The target is glutaminase (glsA) from Synechocystis sp.

Target sequence: MGIGVNSDPKVVHHQSIPKPNAMAIANYRAITTKQWQTWVEAARLQALNGKLPQYIPQLSLVDPGNFALDIGDQNGIIYEAGDTDLTFSLMSVVKPFLWLYILHHRGWQWAEQKVGDRPSHLPFNSVEQLEQDGGYPRNTMVNSGAICLAGHIPGATIEQRCENFLTWLNHTAQCQLWLDQELLASVHSLPNPRNLAIAHLLAAKGYVEDATLALETYNQLCCLSGCLKDLFKLGLMLQCPQPPLQPDTTARVKATMAKAGLYEMSEAFFRRTGFICKSGVSGLILACLPAPSPTIFACYSPPLNEEGNPVAPLALLEFLAEFTSRN

Starting nanobody, numbered sequentially along the chain: EVQLVESGGGLVQPGGSLRLSCAASGFTFSSYGMAWYRQAPGKGRELVAGIYSGGSTTYADSVKGRFTISRDNAKNTLYLQMNSLRPEDTAVYYCATSQWLEYGHKYDYWGQGTLVTVSS

All structures and binding effects here were computed, not measured.

## Design 1: T58E

T58E was evaluated first, and this binder was predicted to bind far more weakly than the start. In CDR2, T58 had hydrogen-bonded to target D63 and rested against G65. With glutamate, no reliable binding arrangement emerged, plausibly because its negative charge repelled D63. The starting sequence remained the current lead.

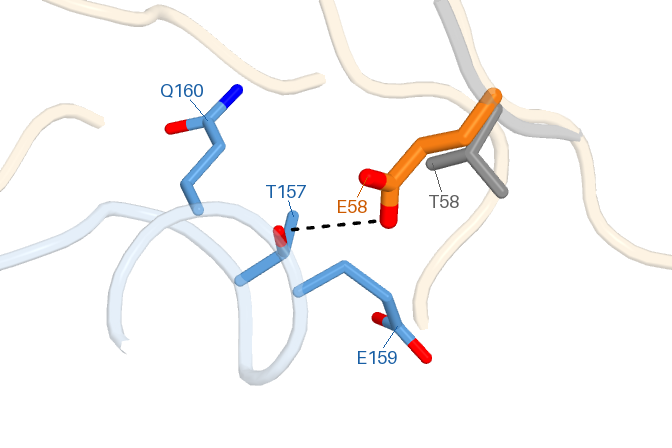
T58E with target T157, E159 and Q160, the old binder overlaid on the new pose (old side chain gray, new orange, target residues blue). Dashes in these pictures mark polar contacts in a single prediction; the description keeps to bonds found in a majority of the models.

## Design 2: S98A

Here S98A kept predicted binding about steady and was not adopted. Like serine, alanine at this CDR3 position touched target L45 and Q46 and hydrogen-bonded to N49 through its backbone, suggesting that the hydroxyl was dispensable. Elsewhere, binder Y37 and W100 gained packing while K106 let go of target Q46.

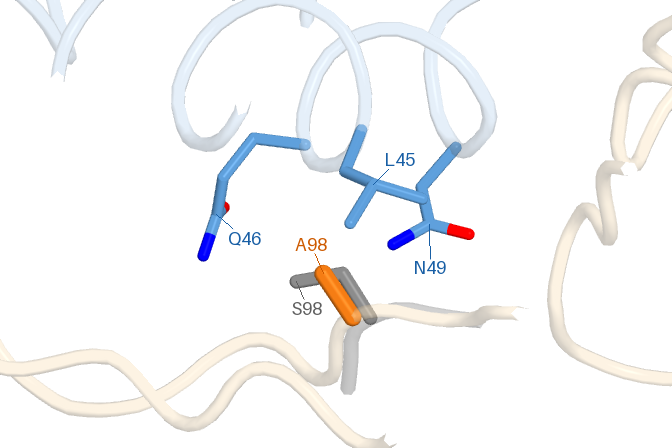
S98A with target L45, Q46 and N49.

## Design 3: K106F

K106F, within CDR3, favored binding in the prediction and gave a new lead. Lysine had hydrogen-bonded to target Q46 and lain against it. Phenylalanine gave up that bond but kept the packing and, in a shifted pose, added packing and a main-chain hydrogen bond with target H14. A broad ring probably suited this surface better than a flexible, charged chain.

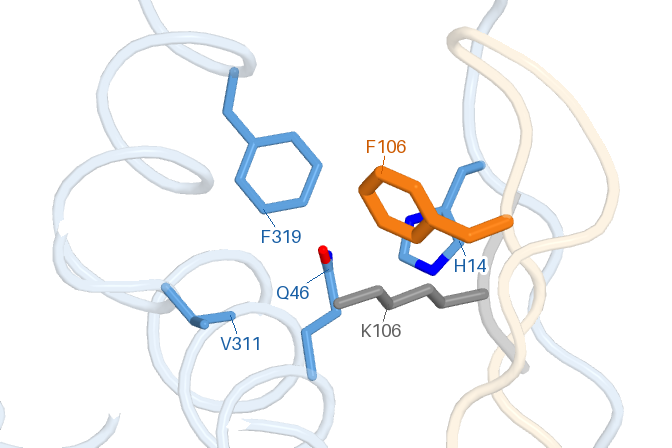
K106F with target H14, Q46, V311 and F319.

## Design 4: G54E + T58S + F106K

When we introduced G54E + T58S + F106K, we saw far looser predicted binding than with the current lead. In CDR2, E54 only grazed target K51, and S58 lost threonine's hydrogen bond to target D63. Binder K106 recovered its bond to target Q46 but gave up H14, and binder A35 came off target L48. No replacement could be blamed individually.

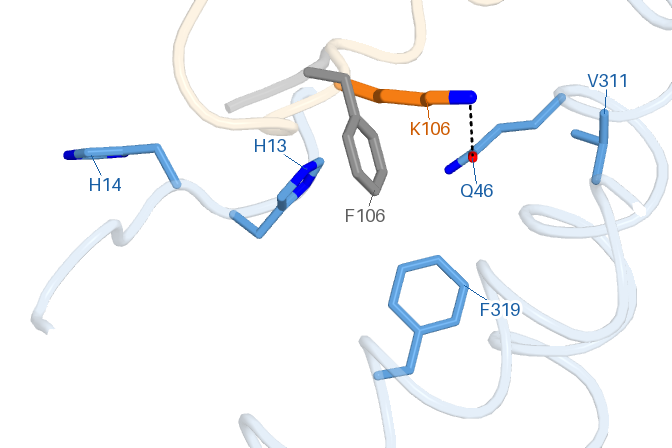
F106K with target H13, H14, Q46, V311 and F319.

## Design 5: T58S + L101S + F106K

T58S + L101S + F106K was evaluated next, and was predicted to bind far more weakly than the current lead. CDR3 position 101 made no lasting contact as either residue. Binder S58 again merely brushed target D63 and G65, and K106 lacked the ring's contacts with target H14, making those positions the likelier causes.

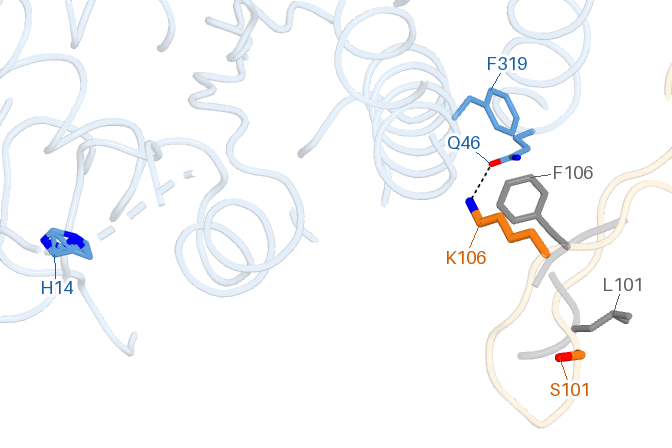
F106K and L101S with target H14, Q46 and F319.

## Design 6: S56Y + T58S + F106K

Here S56Y + T58S + F106K sharply lowered predicted binding. In CDR2, Y56 lay against target L52 and P64, where serine had hardly reached P64. Any benefit from that larger surface apparently failed to offset the lost bond to target D63 and the lost H14 contacts. The K106F design remained the current lead.

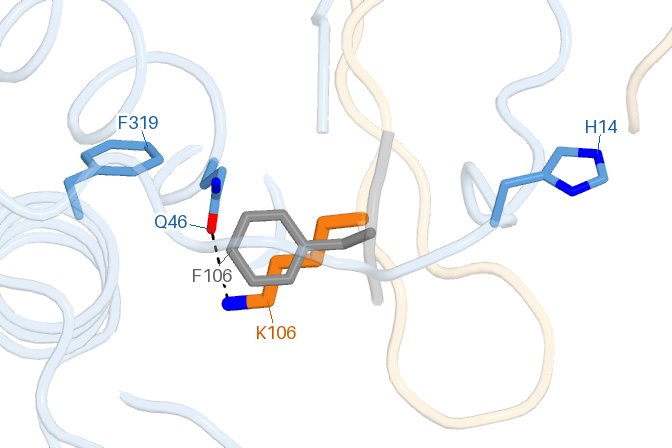
F106K with target H14, Q46 and F319.

## Design 7: T58S + W100R + F106W

T58S + W100R + F106W, within the binding loops, favored predicted binding, and all three were carried forward. This time binder S58 kept the hydrogen bond to target D63, touched P64 and bonded to the G65 backbone, so serine could fit here. Binder W106 leaned on target Q46 without the H14 contacts, and position 100 had no stable partner before or after.

Binder S56 also settled against target P64, while Y52 lost its bond to that residue's backbone. Keeping a ring at 106 may have separated this design from the earlier T58S combinations, but no replacement's contribution was isolated.

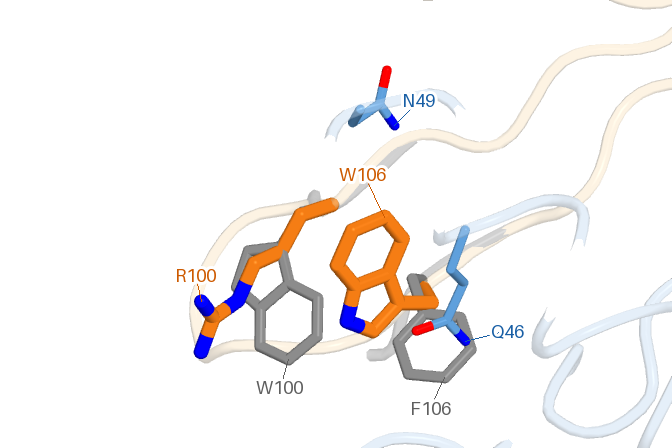
F106W and W100R with target Q46 and N49, the old binder overlaid on the new pose.

## Design 8: Y103S + D108Q

When we introduced Y103S + D108Q, we saw roughly steady predicted binding, and the current lead stood. In CDR3, position 103 formed no persistent contact either way, while Q108 added target A42 to aspartate's contact with L45. The pose shifted and binder S56 left target P64, so gains and losses may have cancelled.

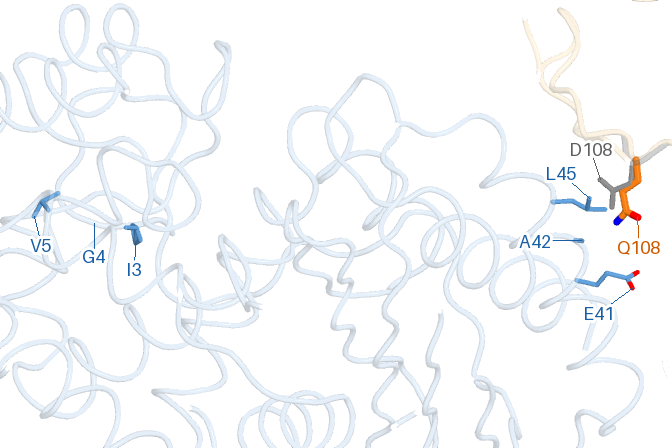
D108Q with target I3, G4, V5, E41, A42 and L45.

## Design 9: Y52W + R100W + W106K

Y52W + R100W + W106K was evaluated, and this binder was predicted to bind far more weakly than the current lead. In CDR2, W52 kept tyrosine's packing and bonded to the backbone of target A47 and L48. Binder W100 reached target N49 and V311, and K106 bonded to target Q46.

However, the pose moved, breaking the salt bridge from binder R45 to target E41 and the main-chain bond from binder S53 to target L48. These losses, with the missing ring at 106, may have outweighed the local gains.

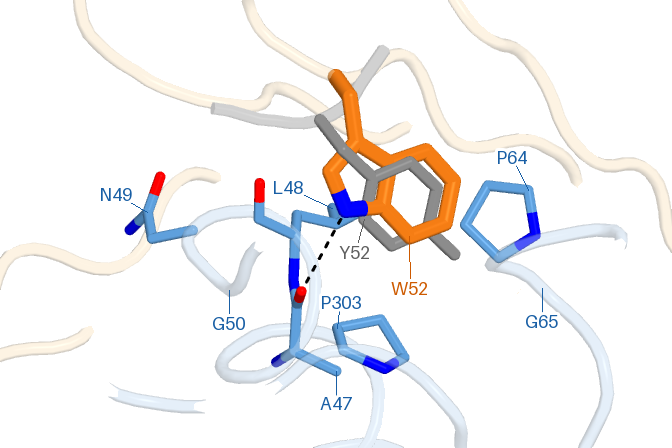
Y52W with target A47, L48, N49, G50, P64, G65 and P303.

## Design 10: S56R + R100W + W106K

Here S56R + R100W + W106K greatly lowered predicted binding. In the current lead, S56 touched target P64 and W106 covered target Q46. The variant had no dependable pose, so its contacts could not explain the drop.

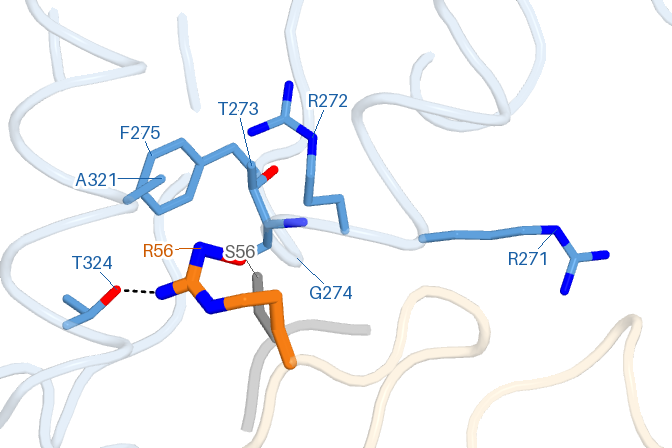
S56R with target R271, R272, T273, G274, F275, A321 and T324, the old binder overlaid on the new pose.

## Design 11: R100W + W106K + Y107T

R100W + W106K + Y107T, all within CDR3, strongly disfavored predicted binding. Binder W100 only skimmed target Q46, K106 still lay against it, and position 107 had no consistent contact as either residue. The pose shifted, but the contacts explained little. Losing the ring at 106 was again a reasonable suspect.

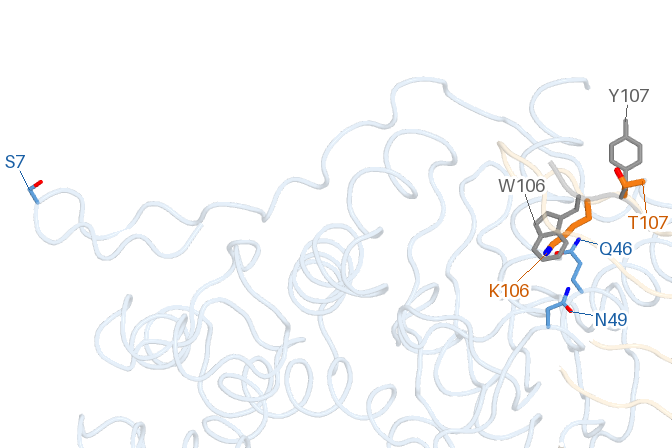
W106K and Y107T with target S7, Q46 and N49.

## Design 12: S53L + D108Q

When we introduced S53L + D108Q, we saw slightly tighter predicted binding, and this became the current lead. In CDR2, L53 kept serine's main-chain bond to target L48 and its contacts with N49 and K51. Binder Q108 again reached target A42 and Y37 met target E41, although S58 lost its hydrogen bonds. Since D108Q had been neutral alongside Y103S, leucine's larger nonpolar surface may have helped, but it was never tested alone.

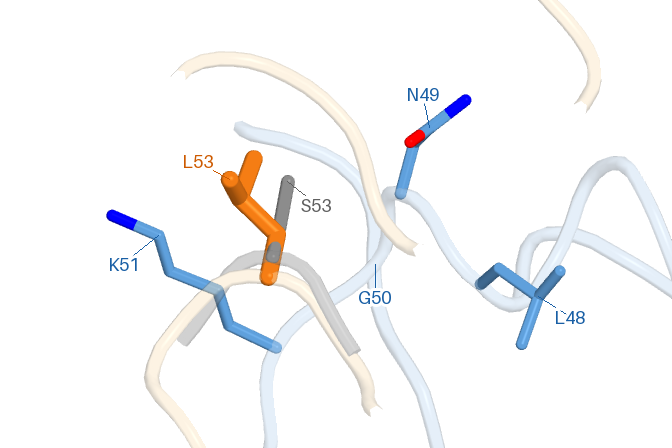
S53L with target L48, N49, G50 and K51.

## Design 13: Y52V + A96V

Y52V + A96V was evaluated, and was predicted to bind more weakly than the current lead. Binder V52 still touched target L48 and P64 but lost tyrosine's reach to A47 and P303. In CDR3, V96 sat against target L45, which alanine had only grazed. Removing the ring probably cost more than that packing returned.

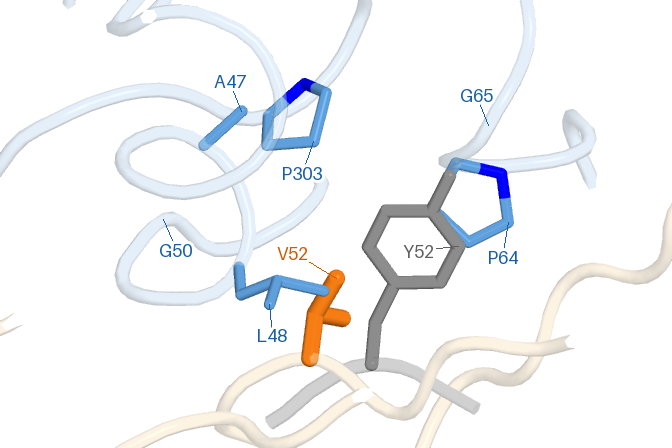
Y52V with target A47, L48, G50, P64, G65 and P303.

## Design 14: L53Y + Q108V

Here L53Y + Q108V lowered predicted binding. Both positions kept their partners, and the V108 backbone added a hydrogen bond to target N6. In the shifted pose, binder R100 gained a salt bridge to target E318, but binder S98 and W106 stopped packing against target Q46, and S58 left target P64. The new polar contacts apparently did not make up for the lost packing.

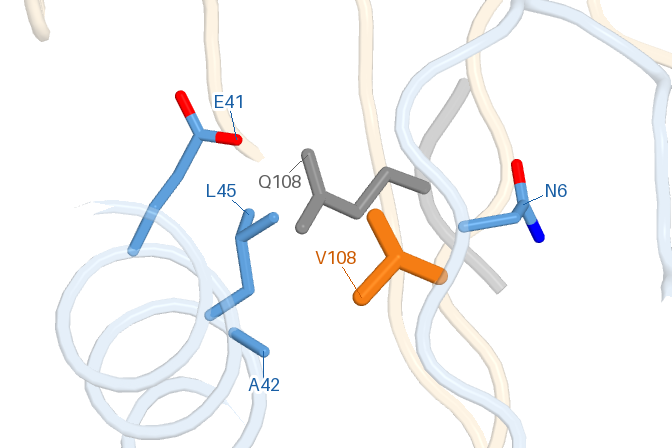
Q108V with target N6, E41, A42 and L45.

## What the predictions favored

Design 12 was the best overall, predicted to bind far better than the start, and carried S53L + T58S + W100R + K106W + D108Q.

Final sequence: EVQLVESGGGLVQPGGSLRLSCAASGFTFSSYGMAWYRQAPGKGRELVAGIYLGGSTSYADSVKGRFTISRDNAKNTLYLQMNSLRPEDTAVYYCATSQRLEYGHWYQYWGQGTLVTVSS

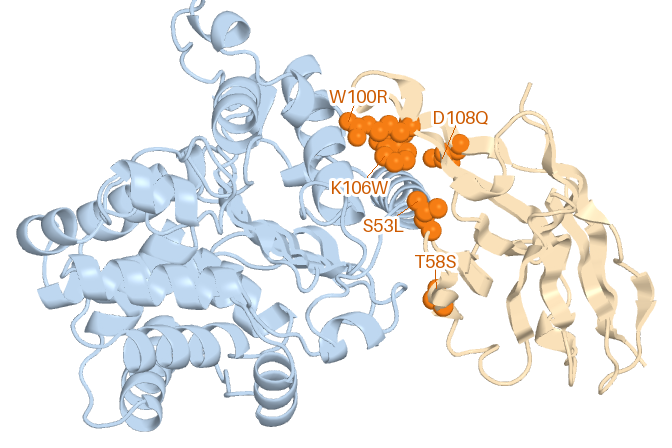
The final complex, with the target pale blue, the binder pale orange and side chains that differ from the start as orange spheres.

The predictions favored a binder that covered the target helix from E41 to N49 and the loop around P64. The clearest preference was an aromatic residue at binder 106, against target Q46. Tyrosine at binder 52 spanned target A47, L48, P64 and P303, while leucine at 53 and glutamine at 108 together added a slight gain.

Framework Y37 and W110 supplied rings against target E41 and L45, and binder R45 and K64 supplied positive charges for target E41 and D63, respectively. Binder positions 33, 53 and 98 held target L48 and N49 through backbone hydrogen bonds, with either serine or alanine accepted at 98. Small polar residues at binder 56 and 58 suited the P64 loop.

The predictions argued against glutamate at binder 58 and a return to lysine at 106. Valine or tryptophan at 52 and the L53Y + Q108V pair also looked worth avoiding, though that evidence came only from combined replacements.